Q: The target is a bacterial acyl carrier protein: MKEIILSILLSIRPEAEFKQSVNFLEDGYLDSFDIIILVSELEKEFNILIPGEQVSPENFMNISTIVSLLDSLINK

The starting binder is a nanobody, numbered sequentially along its chain: QVQLVESGGGLVQAGDSLRLSCAASGRTSGILPAAWFRQAPGKEREFVAAIRWSGGETYYADSVRGRFTISKDNAKNTVNLRMNSLKSEDTAIYYCAAIANTDGSSSSAENFLYYWGQGTQVTVSS

The predicted pose of the binder on its target:
């Protein structure tokens, strides 16, 4: 799962060091346009719907938080 | 309060073109429409297209790439979706979307506000 998420992140921002980042948004790696793309690509890849209310900085700030969000949506 | 307003929907024939438009009403500082989604009857909402206001980078769903064009109008602060070669499977309610930080000019990501319009119906008959 983490490798797939990293691959999607690098397709959006190939120069960003996502693995080492605790907070993508504070580090300036992603903006609101990038988040829209990221949500769309995650929904397609994992065949899920991410509710708009869960599109939040807390859920999308690093790879670990994204994994937690996806696990909750898939295992539901 | 910010509201996104879509316009330009309607009933057309397969092969026709339509142009959708989206504008923010109310206090619009830092809030720009940036994306289109759609929802067909009995289906979940799906992504259609997005545009970055800085530099104009675009991104499209595979199902519409080459047929739809997202663009922006800097004078009106609007986002448009030109839909060419329409098919019956393009029939849906089309929603405009934006993500904005409403607490100032900071680019920090403390809070996202995910704004959606009410939608505009596009119906493509064969």
């Amino acid at each position: 799962m983490k490798e797939i998420i990293l691959s999607i992140l690098l397709s959006i921002r190939p120069e960003a060091e996502f693995k080492q980042s605790v907070n993508f948004l504070e580090d300036g790696y992603l903006d609101s346009f990038d988040i829209i793309i990221l949500v769309s690509e995650l929904e397609k890849e994992f065949n899920i719907l991410i509710p708009g209310e869960q599109v939040s900085p807390e859920n999308f700030m690093n790879i670990s938080t994204i994994v937690s969000l996806l696990d909750s949506l898939i295992n539901k | 309060q910010v509201q996104l307003v879509e316009s330009g929907g309607g009933l057309v024939q397969a092969g026709d073109s339509l142009r959708l438009s989206c504008a923010a009403s109310g206090r619009t500082s830092g809030i720009l429409p940036a994306a289109w989604f759609r929802q067909a009857p009995g289906k979940e909402r799906e992504f259609v297209a997005a545009i970055r206001w800085s530099g104009g980078e675009t991104y499209y769903a595979d199902s519409v790439r080459g047929r739809f064009t997202i663009s922006k109008d800097n004078a009106k602060n609007t986002v448009n979706l030109r839909m060419n070669s329409l098919k019956s499977e393009d029939t849906a309610i089309y929603y405009c979307a934006a993500i904005a930080n409403t607490d100032g000019s900071s680019s920090s990501a403390e809070n996202f506000l995910y704004y959606w319009g009410q939608g505009t119906q596009v119906t493509v008959s064969s």

A: All the structures and binding outcomes discussed here are computed, not measured.

Q: Would the nanobody variant with Arg52Lys and Glu57Thr be a stronger or a weaker candidate for binding?

A: Weaker, by prediction. In CDR2, Arg52 forms salt bridges with the target's Asp31 and Asp34, though it lies near the like-charged target Arg13. Both original residues rest against target Phe33. The variant cannot be placed reliably, and neither edit can be blamed alone.

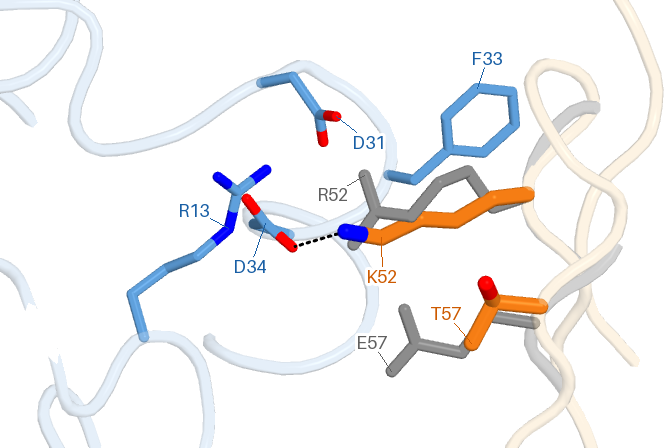
Arg52Lys and Glu57Thr near target Arg13, Asp31, Phe33 and Asp34, with old side chains gray, new ones orange and target residues blue. Throughout, dashed lines are the polar contacts of just the one model drawn; the text follows the consensus of the predictions, so the two can differ.

Q: What does Arg52Asp do to the interaction?

A: It is predicted to loosen it, and no dependable pose emerges. A negative charge replaces a positive one beside the target's Asp31 and Asp34, probably turning attraction into repulsion.

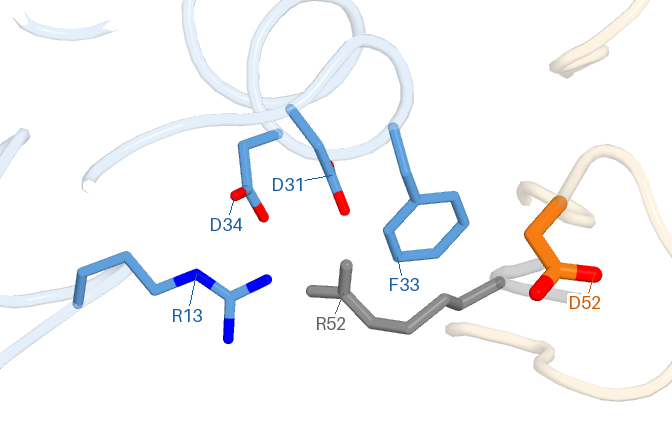
Arg52Asp with target Arg13, Asp31, Phe33 and Asp34.

Q: Is the Ala35Val variant a stronger or weaker binder than the current lead?

A: Neither; it is modelled as about on par. In CDR1, alanine only grazes target Ile36, while the larger valine sits against it. That closer contact brings no evident benefit, so the starting design remains the current lead.

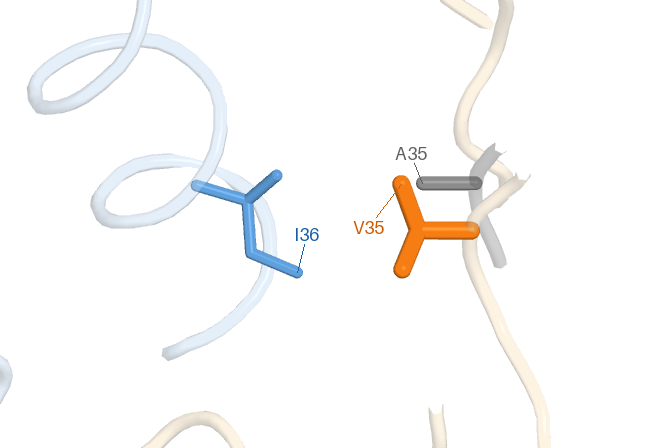
Ala35Val beside target Ile36.

Q: In terms of binding, is Ala109Leu an improvement or a regression?

A: A predicted improvement. This CDR3 alanine hardly reaches target Pro57, whereas leucine meets the target's Asp31, Ser32 and Ile35. The longer nonpolar side chain probably buries more surface at the start of that helix. This variant becomes the current lead.

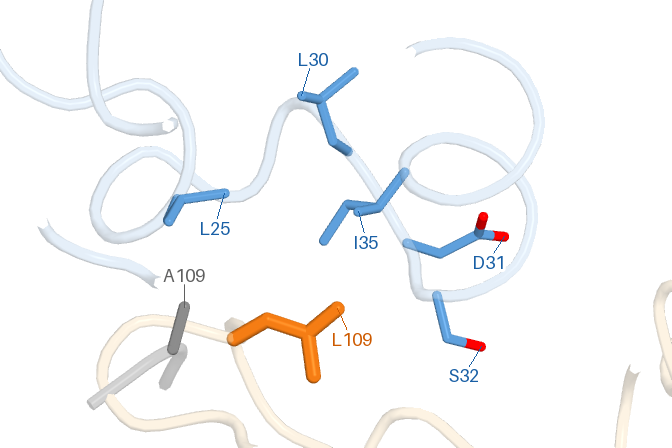
Ala109Leu with target Leu25, Leu30, Asp31, Ser32 and Ile35.

Q: Is binding gained or reduced with Glu57Ser and Leu109Gln?

A: Reduced, the prediction says, with no clear placement on the target. The edits replace one side chain touching target Phe33 and another touching target Asp31, Ser32 and Ile35. Polar glutamine may suit Ile35 less well than leucine does, but its effect is not isolated.

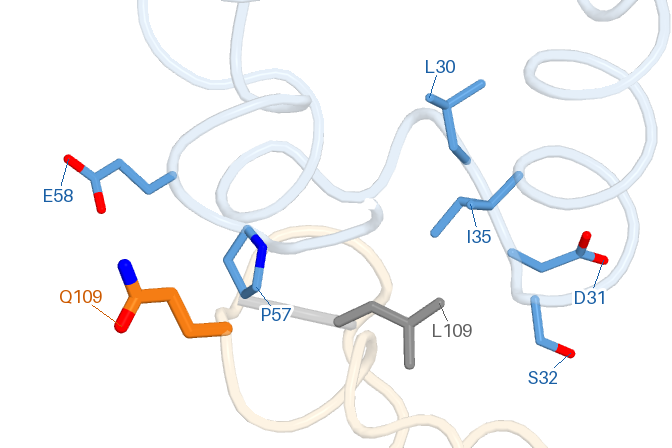
Leu109Gln, laid onto the earlier design's pose, near target Asp31, Ser32 and Ile35.

Q: Is Arg52Ser predicted to strengthen or weaken binding?

A: Predicted to weaken it. The new contacts are uncertain, but a short, neutral serine cannot form arginine's salt bridges to target Asp31 and Asp34, and presumably offers little in exchange.

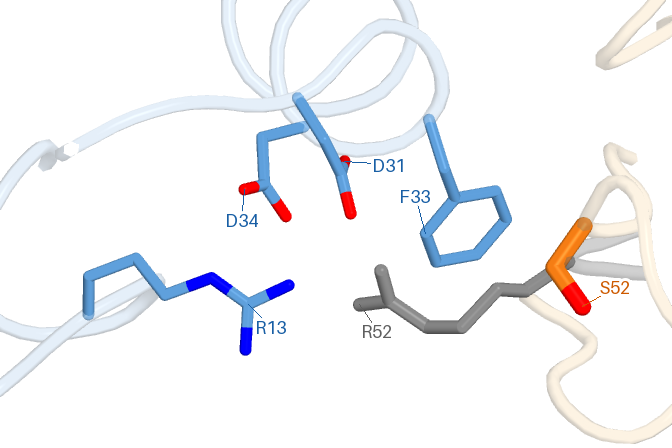
Arg52Ser with target Arg13, Asp31, Phe33 and Asp34.

Q: Would Ala50Glu with Ile99Ser make a stronger or a weaker candidate?

A: Far weaker, as computed, and without a trustworthy pose. Ala50 in CDR2 lies against target Phe33, and Ile99 in CDR3 against target Ser32, Ile35 and Ile36. Bringing a charge and a small polar group to this largely greasy surface is probably costly, though each edit's share is unknown.

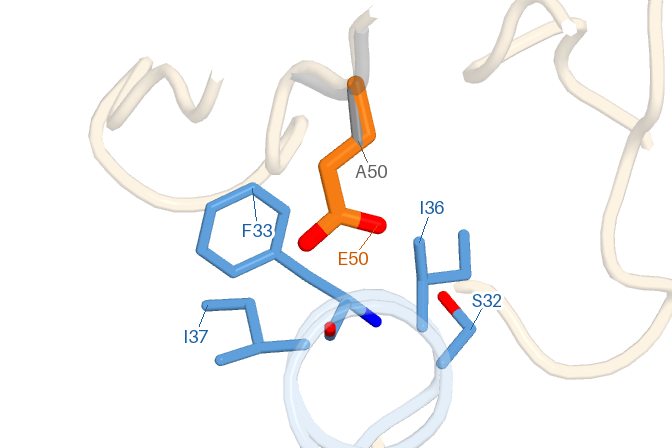
Ala50Glu, laid onto the earlier design's pose, with target Ser32, Phe33, Ile36 and Ile37.

Q: What does Ile51Leu do to the interaction?

A: Nothing notable; the modelled interaction holds. Either side chain at this CDR2 position only brushes target Phe33, so the swap changes little at the interface. It is not kept.

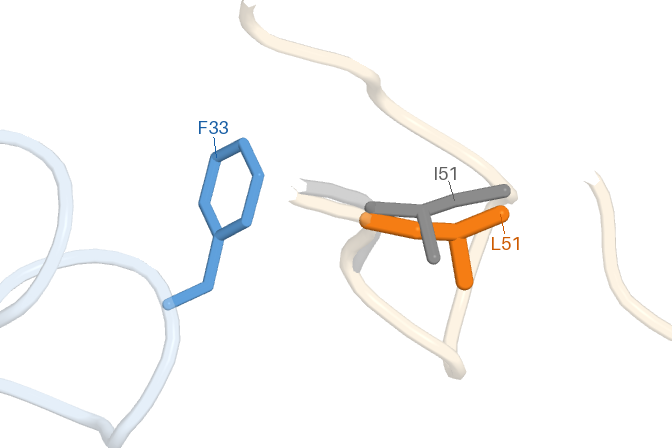
Ile51Leu near target Phe33.

Q: Is the variant with Glu57Asp and Glu110Lys a stronger or weaker binder than the current lead?

A: Neither; it is expected to bind about as well. The binder's Asp57 preserves the contact with target Phe33. In CDR3, Glu110 sits near the similarly negative target Glu26, while lysine skims target Leu25 and Pro57. Removing that like-charge pairing looks helpful, yet the two edits together yield no clear gain and are set aside.

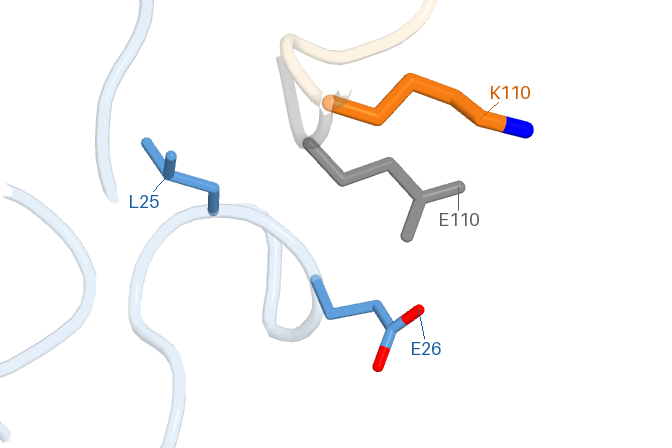
Glu110Lys with target Leu25 and Glu26.

Q: Is Ile99Thr an improvement or a regression for binding?

A: A predicted regression. Isoleucine touches target Ser32, Ile35 and Ile36, but the smaller, more polar threonine retains only Ser32, suggesting that nonpolar bulk matters here. The pose shifts, and binder Leu109 leaves target Asp31 and Ser32. New contacts, including a hydrogen bond from binder Ser108 to the backbone of target Leu25, apparently fail to compensate.

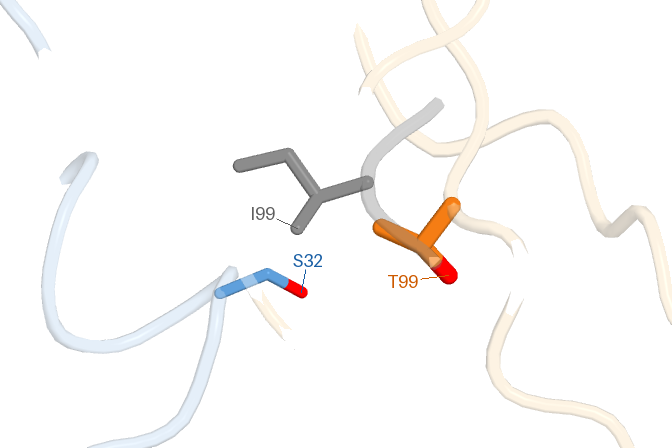
Ile99Thr beside target Ser32, with the old binder laid onto the new pose.

Q: Is binding gained or reduced with Arg52Lys and Tyr59Gly?

A: Reduced in the prediction, and the pose is unresolved. Tyr59 in CDR2 lies against target Phe33 and Ile37 and hydrogen-bonds to target Glu41, and glycine has no side chain to do either. The arginine that pairs with target Asp31 and Asp34 changes too, so either edit could contribute.

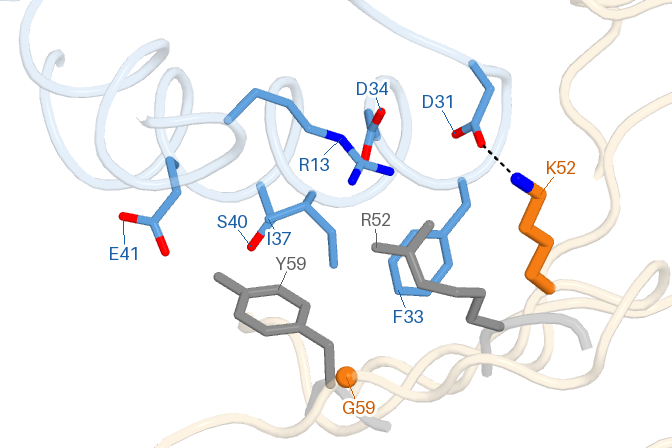
Arg52Lys and Tyr59Gly with target Asp31, Phe33, Asp34, Ile37 and Glu41.

Q: Is Tyr114Leu predicted to strengthen or weaken binding?

A: Predicted to strengthen it. The CDR3 tyrosine contacts target Val55. Leucine keeps that contact and also settles against target Gly52, forming a backbone-to-backbone hydrogen bond with it, while binder Leu113 reaches target Glu53. The smaller side chain may let the two backbones approach. This is now the current lead.

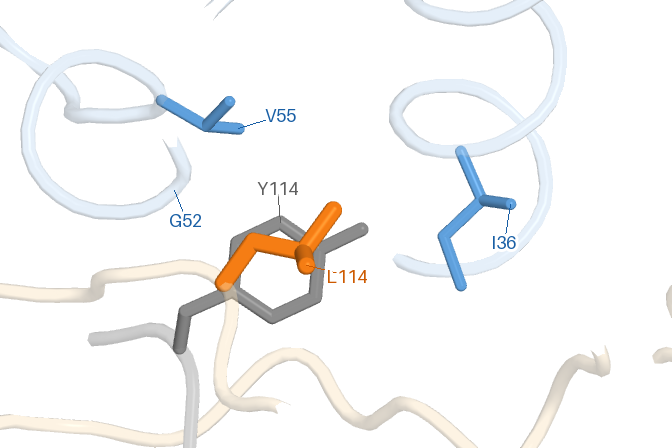
Tyr114Leu with target Ile36, Gly52 and Val55.

Q: Would Phe112Asn give a stronger or a weaker candidate?

A: Weaker, it seems from the prediction. This CDR3 ring nestles among the target's Leu25, Ile35, Val55, Ser56 and Pro57, a mostly hydrophobic patch, whereas polar asparagine contacts only target Glu53. The binder shifts, and its Leu113 takes over the contacts with target Leu25 and Ile35, but its Tyr59 loses the hydrogen bond to target Glu41.

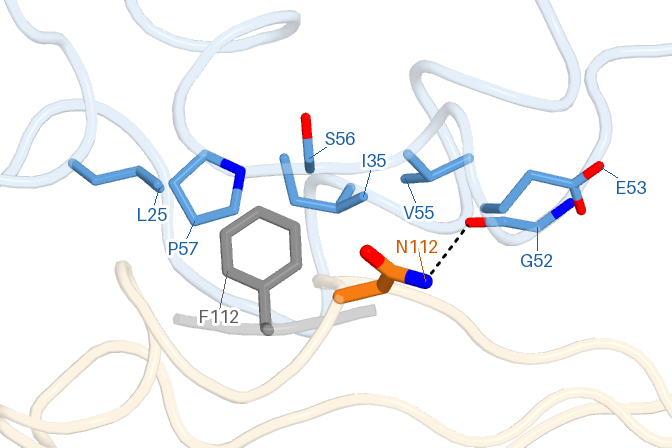
Phe112Asn with target Leu25, Ile35, Glu53, Val55, Ser56 and Pro57.

Q: What do Ile99Leu and Leu113Gln do to the interaction?

A: They are predicted to tighten it, and both join the current lead. Binder position 99 keeps target Ser32 and trades target Ile36 for Ile35, while binder Leu114 picks up Ile36 and binder Leu109 loses target Asp31. Glutamine at 113 touches target Glu53 as leucine does, and may be a better neighbor for that charge. The credit cannot be divided between the edits.

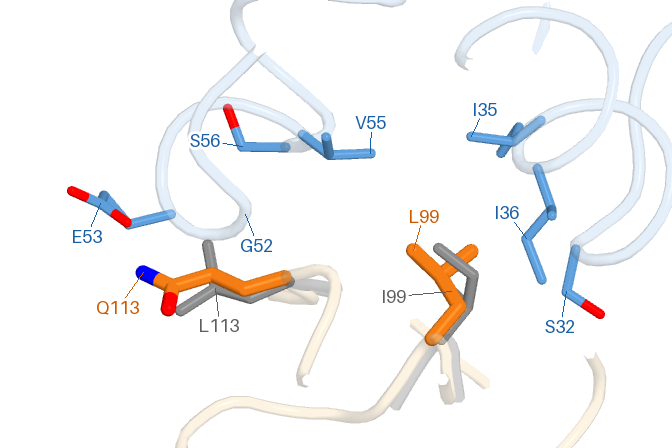
Ile99Leu and Leu113Gln with target Ser32, Ile35, Ile36 and Glu53.

Q: Is the Phe112Gly variant a stronger or weaker binder than the current lead?

A: Much weaker, as modelled. Without the ring, the contacts with target Leu25, Ile35 and Val55 vanish, leaving only faint ones with target Ser56 and Pro57. The binder moves, and its framework Arg45 loses a salt bridge to target Glu43. Since both replacements shift the pose, the phenylalanine probably acts as an anchor.

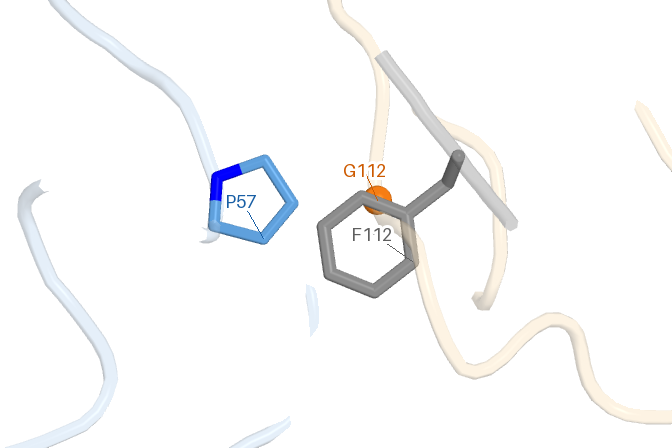
Phe112Gly near target Pro57, with the old binder laid onto the new pose.

Q: For binding, is Arg52Met an improvement or a regression?

A: A computed improvement, and the new current lead. Methionine gives up the salt bridges to target Asp31 and Asp34 and only grazes target Ser32 and Phe33. However, the binder's Leu32 and Pro33 in CDR1 now meet target Ser32, and Pro33 also reaches target Ile36, although some contacts elsewhere are lost.

Relief from the like charge of target Arg13 cannot be the whole reason, because serine also removes it and fares worse. A long nonpolar side chain may allow a fit that lysine, aspartate and serine do not.

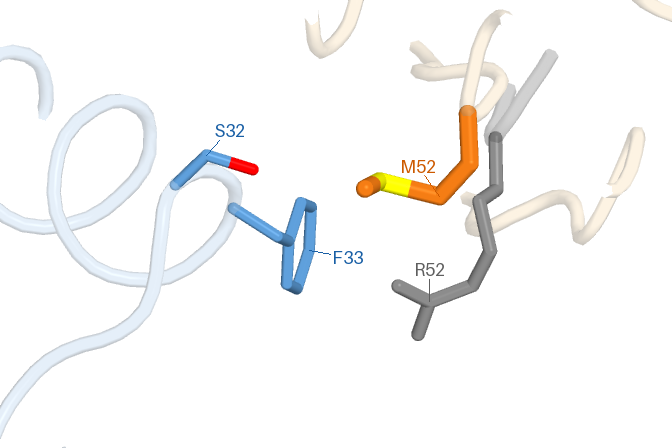
Arg52Met near target Ser32 and Phe33, with the old binder laid onto the new pose.

Q: Is binding gained or reduced with Pro33Val and Met52Arg?

A: Neither; predicted binding is about unchanged. Valine keeps proline's contacts with target Ser32 and Ile36 and adds target Phe33. Arginine forms a salt bridge to the target's Asp31, hydrogen-bonds to its Ser32 and leans on its Phe33, while binder Leu109 loses target Ile35. The effects may offset each other, and the current lead stands.

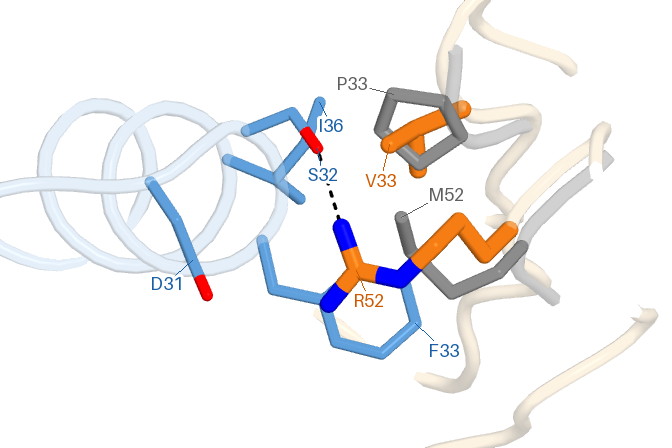
Pro33Val and Met52Arg with target Asp31, Ser32, Phe33 and Ile36.

Q: Is Pro33Val with Glu110Lys predicted to strengthen or weaken binding?

A: Predicted to strengthen it, so both are kept. Valine contacts target Ser32 and Ile36 just as proline does, either residue at binder position 110 scarcely reaches target Pro57, and binder Leu109 loses target Ile35. These contacts do not explain the gain, and neither edit is tested alone.

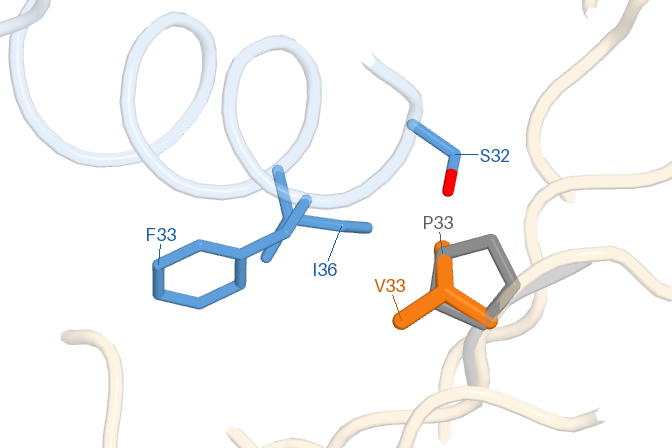
Pro33Val with target Ser32, Phe33 and Ile36.

Q: Which design comes out best overall?

A: The one carrying Pro33Val, Arg52Met, Ile99Leu, Ala109Leu, Glu110Lys, Leu113Gln and Tyr114Leu. It is predicted to bind far better than the start, and its interface is modelled with confidence.

Its sequence is: QVQLVESGGGLVQAGDSLRLSCAASGRTSGILVAAWFRQAPGKEREFVAAIMWSGGETYYADSVRGRFTISKDNAKNTVNLRMNSLKSEDTAIYYCAALANTDGSSSSLKNFQLYWGQGTQVTVSS

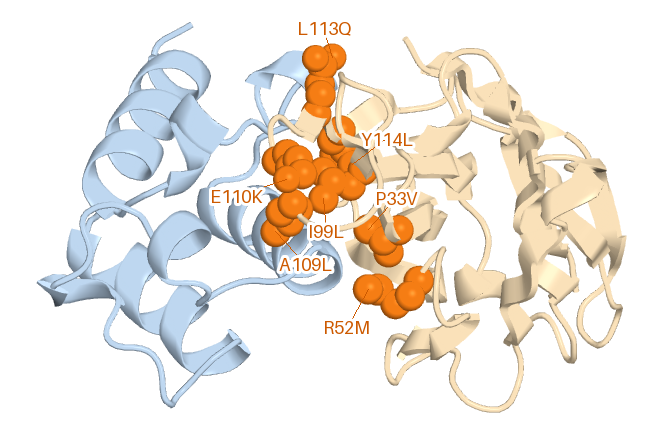
The whole final complex, with the target pale blue, the binder pale orange and side chains that differ from the start as orange spheres.

Q: What does this target want from a binder?

A: The predictions favor nonpolar cover for the target helix bearing Ser32, Phe33, Ile35, Ile36 and Ile37. The binder supplies it through aliphatic Val33, Leu99 and Leu109, small Ala50, and the rings of Tyr59 and framework Phe37 and Phe47. They also favor a large hydrophobic ring at binder position 112, spanning target Leu25, Ile35, Val55 and Pro57, and leucine over tyrosine at binder position 114, where the backbone bonds to target Gly52.

Polar residues fit beside that core, with binder Gln113 at target Glu53 and binder Arg45 paired with target Glu43. Salt bridges are not always preferred, however, since methionine outdoes arginine at binder position 52.

In the binder, the predictions argue against lysine-containing pairs or a lone aspartate or serine at 52, threonine at 99, and asparagine or glycine at 112. With less certainty, because the edits come paired, they also disfavor a charge at 50, serine at 99, glutamine at 109 and removal of the ring at 59.